# Nanobody substitutions against a LysR family regulator

Our target is a LysR family transcriptional regulator from Pseudomonadota.

Target sequence: MENDPRLSLRLHFDSLTFGRGKADLLQAIAEEGSISAAGRRLGMSYRRAWALVEEMNRHFRAPLVESARGGAGGGGAGLTDLGRAVLGEYRALESLVRGAPQLAALRDMLARK

Starting nanobody, numbered sequentially: QVQLQESGGGVVGPGGSLRLACAFSGRTSGIFAEAWFRQTPGEERDFVAAILVSTRITSYGDFVEGRFTITRDNAKNTVNLQMNFLKPEDTADYYCAAVSRTSTDDLEEYWGQGTQVTVSS

Modelled complex:
């Protein structure tokens, strides 16, 4: 669908903002096995990717990202159990919103091209 | 505000080993990531290895293939790169780098002057 809306769900928890950027980075780390490779895939500088991981690991009750072996491309990072859970809950929220009938109703209220 | 000094470069034969060190001095508070990059003439810098200071999470460039190890010595305030099984392709200038957080969204990047590694066949 050419006109599907782009969803930008952003959650504010006191001093932490968690949105699509952090979720996409967690997912990319899980798939690439490396923070730097994940950042590169997302068009994000290595320093930005490292900063986001450091921020997440500081604000949750346990780290979301840890050292790991065997990632694609010889990387050294993966998600912890908590990291997978955080990513999963965020994606479930996105899915809930994408499935809401209110979204289709809003699309029907847009002006014709 | 922070100064980085590399050492340990030199000439070695194929299959040999070198250990690079990077000493940090000056204002080092706020540094959360430390890294090594390399550069050959006429090319962009290649990512070699990084370590996050607080969690010790490491990552490596694809070409490393398990041959290099980055470690941090908190007491000496240094980061080291152990390079094993060196190949002629590893010949480059090696730079250490540090990234600090100056505010929530502001990052600063600091670079050393580089140390030459030559793997002669």
């Amino acid at each position: 669908m050419e006109n599907d809306p782009r969803l930008s769900l952003r959650l504010h928890f006191d001093s932490l903002t968690f949105g699509r950027g952090k979720a996409d980075l967690l997912q990319a780390i899980a798939e690439e096995g490396s923070i730097s490779a994940a950042g590169r895939r997302l068009g994000m500088s290595y320093r930005r990717a490292w900063a986001l991981v450091e921020e997440m690991n500081r604000h949750f009750r346990a780290p979301l990202v840890e050292s790991a072996r065997g990632g694609a491309g010889g990387g050294g990072a993966g998600l912890t159990d908590l990291g997978r859970a955080v990513l999963g809950e965020y994606r479930a929220l996105e899915s809930l919103v994408r499935g809401a009938p209110q979204l289709a109703a809003l699309r029907d209220m847009l002006a014709r091209k | 505000q922070v100064q980085l000094q590399e050492s340990g470069g030199g000439v070695v034969g194929p299959g040999g080993s070198l250990r690079l060190a990077c000493a940090f001095s000056g204002r080092t508070s706020g540094i959360f990531a430390e890294a090594w990059f390399r550069q050959t003439p006429g090319e962009e810098r290649d990512f070699v290895a990084a370590i996050l200071v607080s969690t010790r999470i490491t990552s490596y460039g694809d070409f490393v293939e398990g041959r290099f190890t980055i470690t941090r010595d908190n007491a000496k305030n240094t980061v080291n790169l152990q390079m094993n099984f060196l190949k002629p392709e590893d010949t480059a200038d090696y730079y250490c780098a540090a990234v600090s957080r100056t505010s929530t969204d502001d990052l600063e990047e600091y670079w050393g002057q580089g140390t030459q590694v030559t793997v002669s066949s």

Every structure and binding effect here comes from computation, and none from measurement.

## Round 1: L52R

We begin with L52R in the binder's CDR2, and it ranks far worse than the starting design. The leucine rests against the target's W50 and V53, whereas the arginine variant has no reliable pose. That greasy patch probably offers little to compensate a buried charge. The starting design remains our reference, the best so far, on which each round builds.

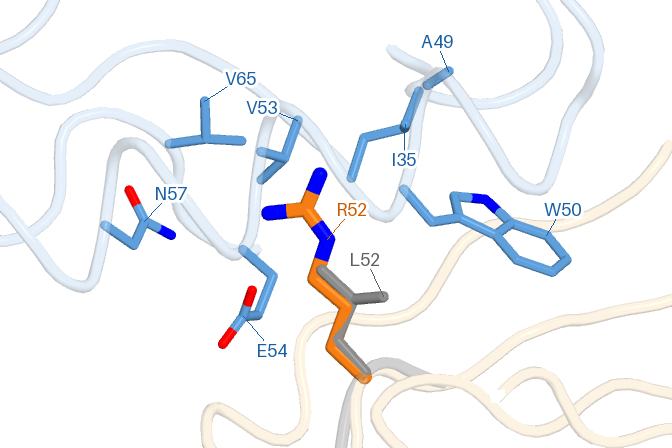
L52R overlaid on the earlier pose near the target's W50 and V53, with the old side chain gray, the new one orange and target residues blue. Throughout, dashed lines are the polar contacts of just the one model drawn; the discussion ignores those that don't recur across predictions.

## Round 2: R101W and T104L

With R101W and T104L in CDR3, predicted affinity falls. The binder's R101 forms a salt bridge with the target's E54 and a hydrogen bond to its A51 backbone, while binder T104 has no lasting contact. The variant cannot be placed confidently. Losing the salt bridge is a plausible cause, but we cannot separate the substitutions, and neither is kept.

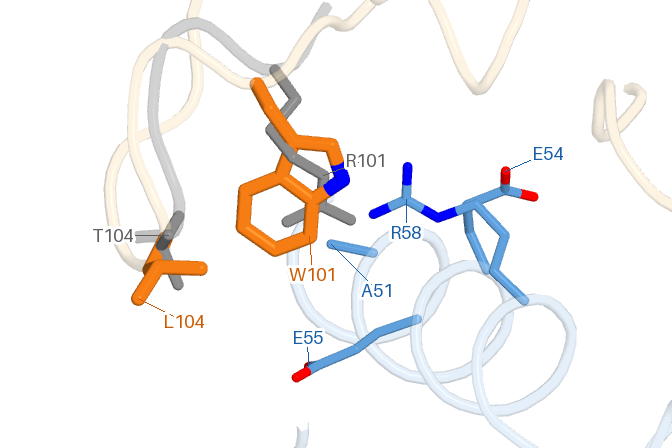
R101W and T104L with the target's A51, E54, E55 and R58.

## Round 3: T104E

T104E is predicted to bind more tightly. Where the threonine had no settled partner, glutamate forms a salt bridge with the target's R58, apparently outweighing the like charge of target E55 nearby. The binder's T58 also gains a backbone hydrogen bond with target G76. This becomes the reference.

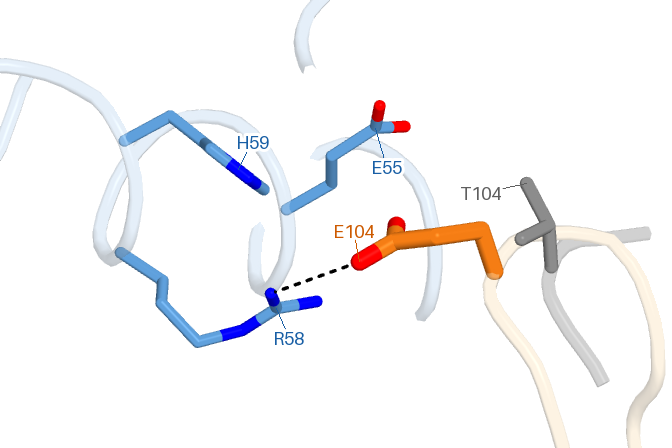
T104E with the target's E55, R58 and H59.

## Round 4: A33P and T58V

Pairing A33P in CDR1 with T58V in CDR2 ranks far worse. In the reference, binder A33 lies against the target's W50, and binder T58 makes that backbone bond to G76. Now no dependable pose emerges. Proline restricts the backbone and valine removes a hydroxyl, so either could be responsible. We keep neither.

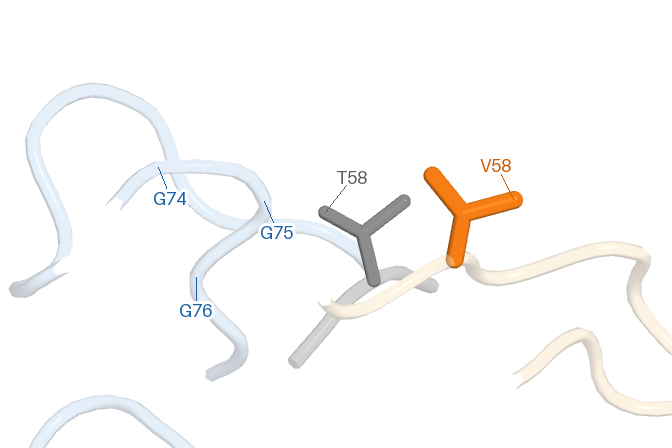
T58V beside the target's G74, G75 and G76.

## Round 5: V99L

Predicted affinity drops sharply with V99L in CDR3. The valine sits against the target's W50, and the leucine variant finds no convincing pose. Perhaps the longer side chain fits poorly among these particular neighbours, though the contacts cannot tell us. The reference stands.

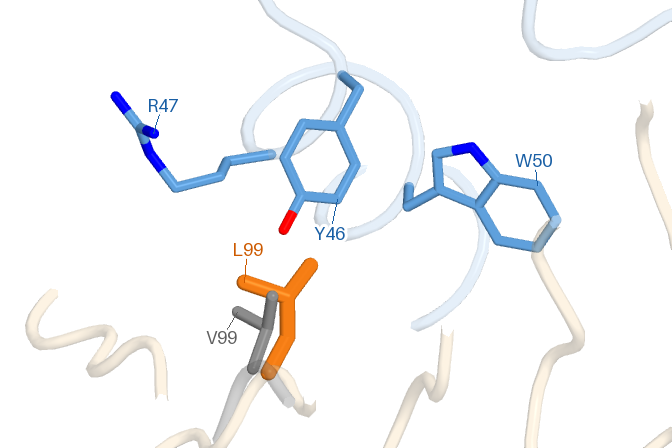
V99L with the target's Y46, R47 and W50.

## Round 6: F32K and T58H

F32K in CDR1 with T58H in CDR2 is predicted to bind much more weakly. The binder's F32 covers the target's W50, A51 and E54, while binder T58 bonds through its backbone to target G76. The variant's placement is uncertain. Lysine is probably a poor stand-in for an aromatic ring here, but histidine may contribute too. Both are dropped.

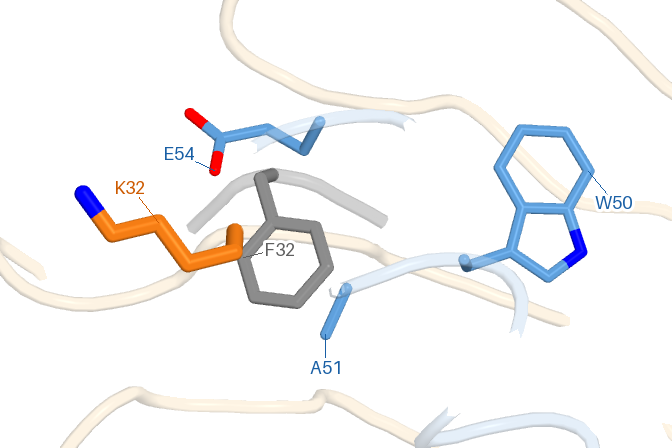
F32K with the target's W50, A51 and E54.

## Round 7: I57E

Next comes I57E in CDR2, which ranks far worse. The isoleucine nestles against the target's I35, V65 and E66; with glutamate, there is no trustworthy pose. We can infer that a charge is unwelcome beside those nonpolar side chains, and the target's E66 may add repulsion. Isoleucine stays.

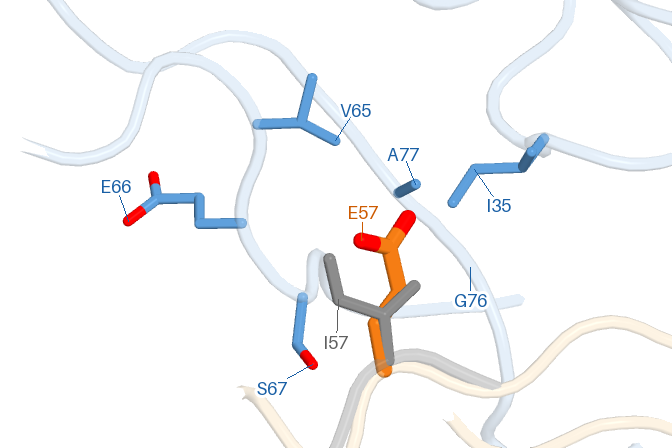
I57E superimposed on the earlier pose near the target's I35, V65 and E66.

## Round 8: L52M and T55P

Predicted affinity rises with L52M and T55P, both in CDR2. Methionine keeps leucine's contacts with the target's W50 and V53 and extends to E54. Proline, like the threonine before it, only grazes the target around N57.

The surroundings shift too. Binder S59 gains hydrogen bonds to target S34 and the I35 backbone, and binder A35 moves from target W50 to Y46. The binder's F47 leaves W50, and its Y60 loses a backbone bond to target S36. A flexible nonpolar side chain and a stiffer loop could each help, so the pair shares the credit and enters the reference.

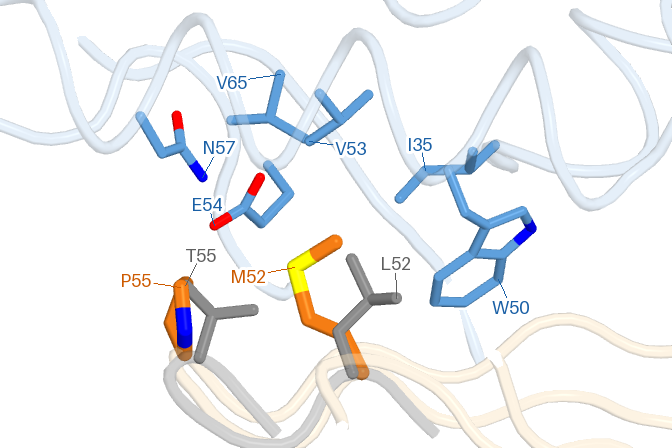
L52M and T55P with the target's W50, V53, E54, N57 and V65.

## Round 9: S59T and L107K

The combination of S59T in CDR2 and L107K in CDR3 ranks far worse. Threonine holds on to the target's S36 but loses serine's hydrogen bonds to S34 and I35 and its packing on W50. Lysine gives up leucine's contact with target A51 and makes a backbone hydrogen bond to R47. The backbone bond from binder T58 to target G76 also goes. Crowding by threonine, or a positive charge near the target's R47, might explain the result. Neither substitution is retained.

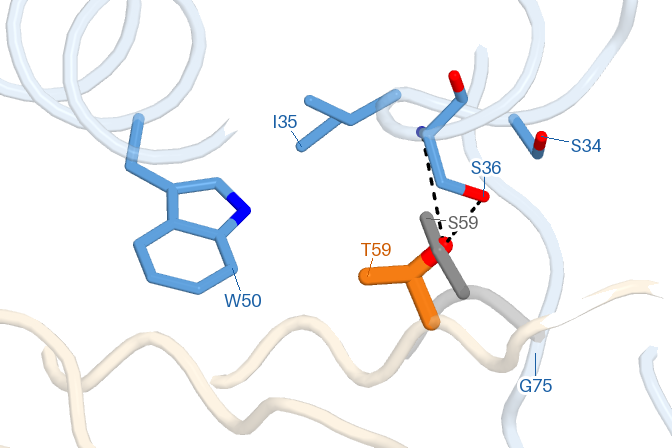
S59T with the target's S34, I35, S36 and W50.

## Round 10: A50S

A50S in CDR2 leaves predicted affinity about the same. Serine lies against the target's W50 just as alanine does. Nearby packing reshuffles, and binder S59 loses its bonds to target S34 and I35, which suggests those bonds are not decisive. The reference keeps alanine.

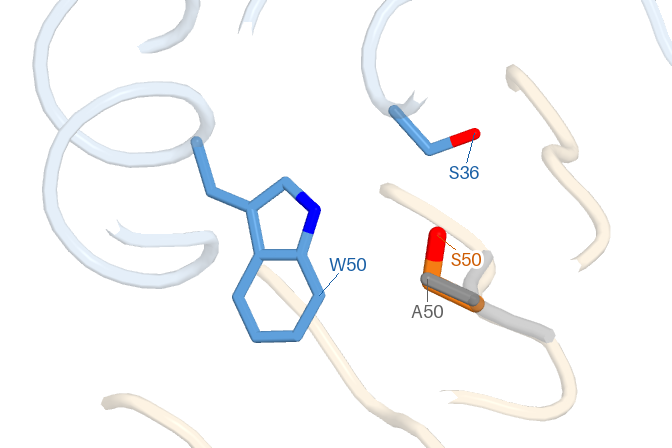
A50S with the target's S36 and W50.

## Round 11: A50G

A50G also ranks about level with the reference. Glycine only brushes the target's W50, while binder S59 gains a hydrogen bond to target S36. Alanine's methyl group seems dispensable, but removing it brings no advantage, so we leave it.

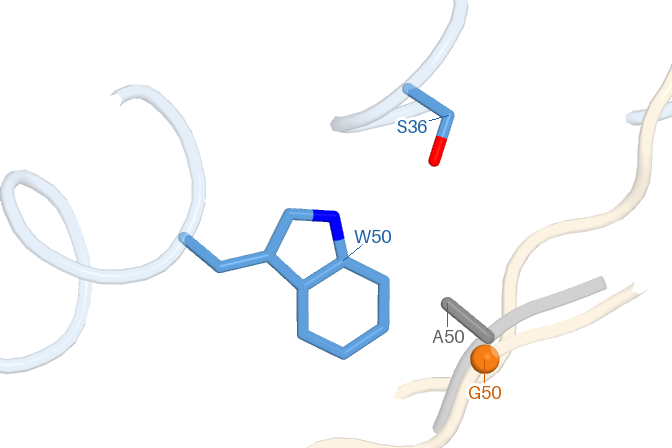
A50G with the target's S36 and W50.

## Round 12: A50F

With A50F, predicted affinity falls steeply. Alanine fits against the target's W50, but phenylalanine leaves the complex without a credible pose. Since serine and glycine are tolerated, the likely problem is space: the target's tryptophan leaves no room for another ring. We discard it.

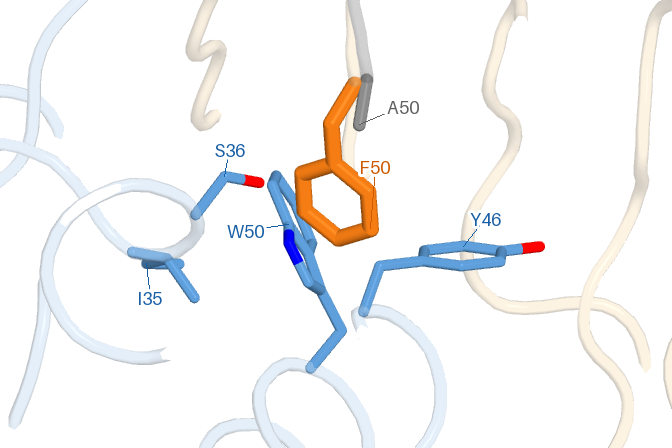
A50F laid over the earlier pose near the target's I35, S36, Y46 and W50.

## Round 13: I57V

I57V is predicted to bind more weakly. The reference isoleucine touches the target's I35, V65, E66 and A77. Valine, a carbon shorter, keeps the others but no longer reaches V65. Filling this site seems to matter as well as being nonpolar, and we stay with isoleucine.

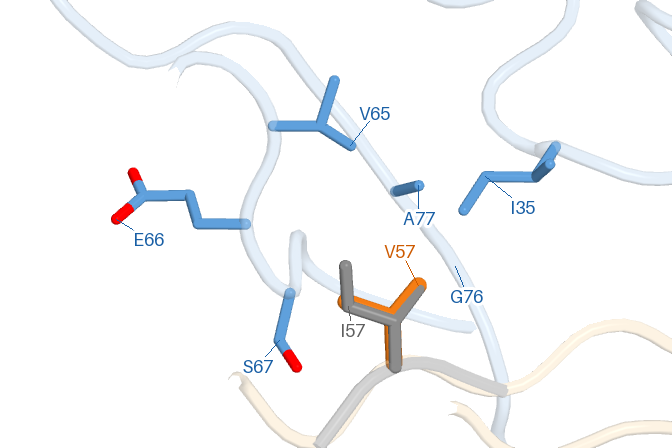
I57V with the target's I35, V65, E66 and A77.

## Round 14: V99L

We return to V99L, and on the current reference it ranks better. The valine now lies against the target's Y46 and R47, and leucine keeps those partners. Binder R101 gains packing on target E54 but loses its bond to the A51 backbone, and binder F32 and A33 ease away from target W50.

Why the reversal from round 5? The only sequence differences are L52M and T55P, and with them position 99 has different neighbours, which may accommodate leucine better. The contacts do not fully explain the gain, but the outcome depends on the background. Leucine joins the reference.

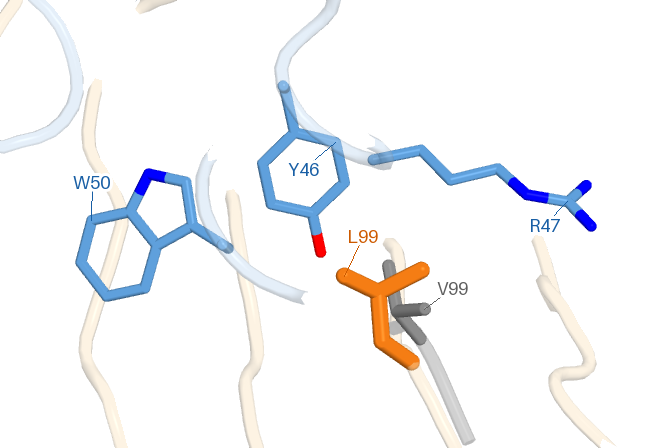
V99L with the target's Y46, R47 and W50.

## Round 15: E34T and T102I

Together, E34T in CDR1 and T102I in CDR3 make little difference to predicted affinity. Binder position 34 only skims the target's Y46, before and after, and position 102 has no persistent contact either way. Binder R101 loses its packing on target E54 at no evident cost. The reference is unchanged.

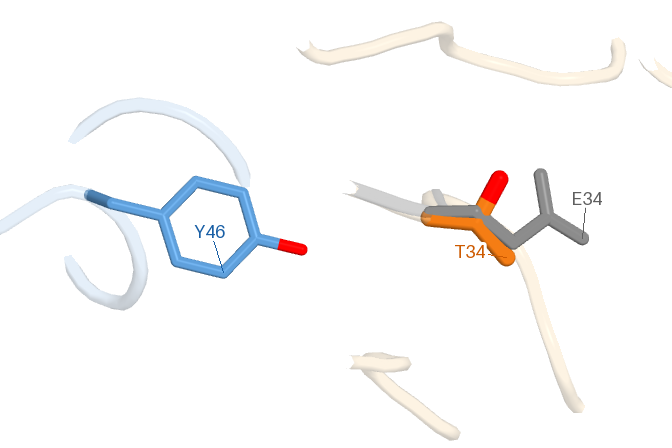
E34T beside the target's Y46.

## Round 16: A33F

A33F in CDR1 ranks worse. Alanine hardly reaches the target's Y46 and W50, whereas phenylalanine presses against both, and binder E109 gains a hydrogen bond to Y46. But other packing disappears: binder A35 with target Y46, binder S59 with target S36, and binder L107 with target A51. The ring may prop the surfaces apart, so added local contact need not help overall. Alanine remains.

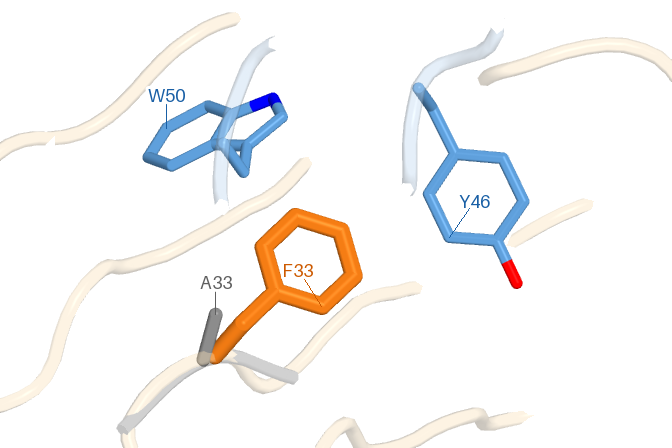
A33F with the target's Y46 and W50.

## Round 17: T102I and D106E

Predicted affinity holds roughly steady with T102I and D106E in CDR3. Neither position engages the target consistently, before or after, which probably explains the indifference. The binder's R101 and E109 lose packing on the target's E54 and R47, respectively, without an apparent penalty. We carry neither forward.

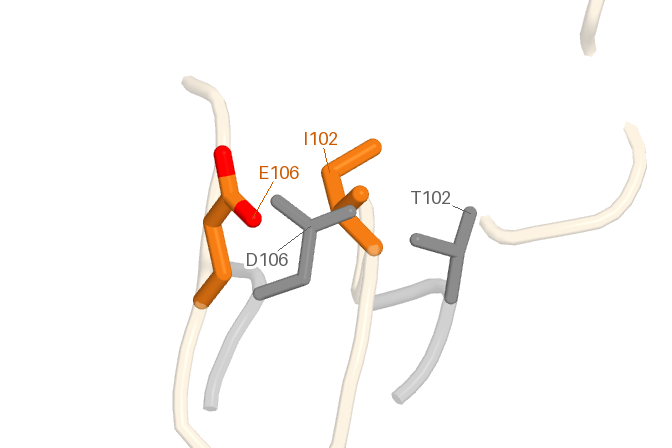
T102I and D106E, with no target residue close enough to draw.

## Round 18: I57R

I57R is predicted to bind far more weakly. Isoleucine's fit against the target's I35, V65, E66 and A77 gives way to an unresolved pose. Arginine might have paired with E66, yet it fares as poorly as glutamate did, suggesting that this site rejects either charge. Isoleucine is retained.

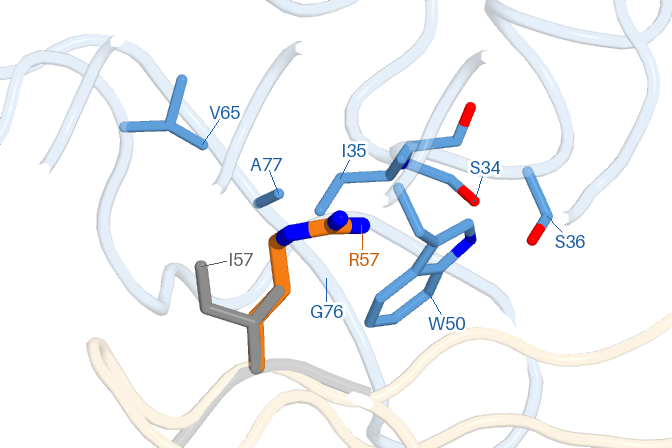
I57R overlaid on the earlier pose near the target's I35, V65 and A77.

## The resulting design: L52M, T55P, V99L and T104E

The best design overall is the reference from round 14. It ranks far better than the start, and its interface is predicted with confidence.

Final sequence: QVQLQESGGGVVGPGGSLRLACAFSGRTSGIFAEAWFRQTPGEERDFVAAIMVSPRITSYGDFVEGRFTITRDNAKNTVNLQMNFLKPEDTADYYCAALSRTSEDDLEEYWGQGTQVTVSS

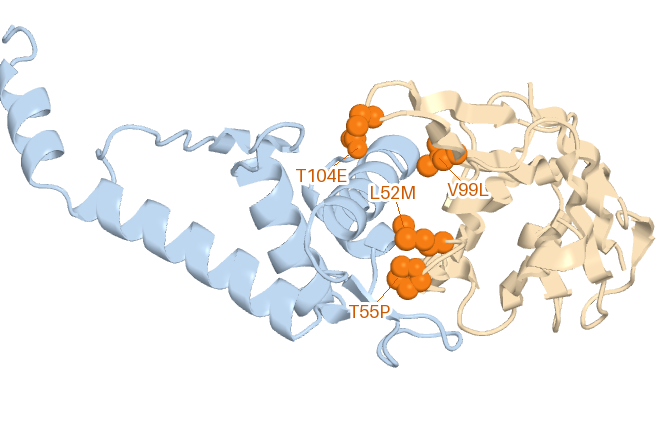
The whole final complex, with the target pale blue, the binder pale orange and side chains that differ from the start as orange spheres.

## What this target wants from a binder

The predictions favor well-fitted nonpolar side chains against the target helix carrying Y46, W50 and V53. On the binder, that means methionine at 52, tested together with proline at 55, and leucine at 99 once that pair is present. Binder positions 33 and 50 do best staying small, and 57 prefers isoleucine against the target's I35, V65, E66 and A77. The binder's F32, F37, F47 and L107 complete the packing, though none was tested alone.

Around this core, the predictions favor complementary charges. The clearest case is binder E104 with target R58. The final model also pairs binder R101, E109 and D62 with target E54, R47 and R40, respectively. Binder S59 hydrogen-bonds to the target's S34 to S36 stretch, and binder T58 meets target G76 backbone to backbone, although their individual contributions remain unknown.

What should we avoid? The predictions disfavor arginine at binder position 52, either charge or a shorter side chain at 57, and bulky rings at 33 or 50. The changes tried at 34, 102 and 106 offer little. And they favor judging each substitution in its current surroundings, since the same leucine can rank far worse in one background and better in another.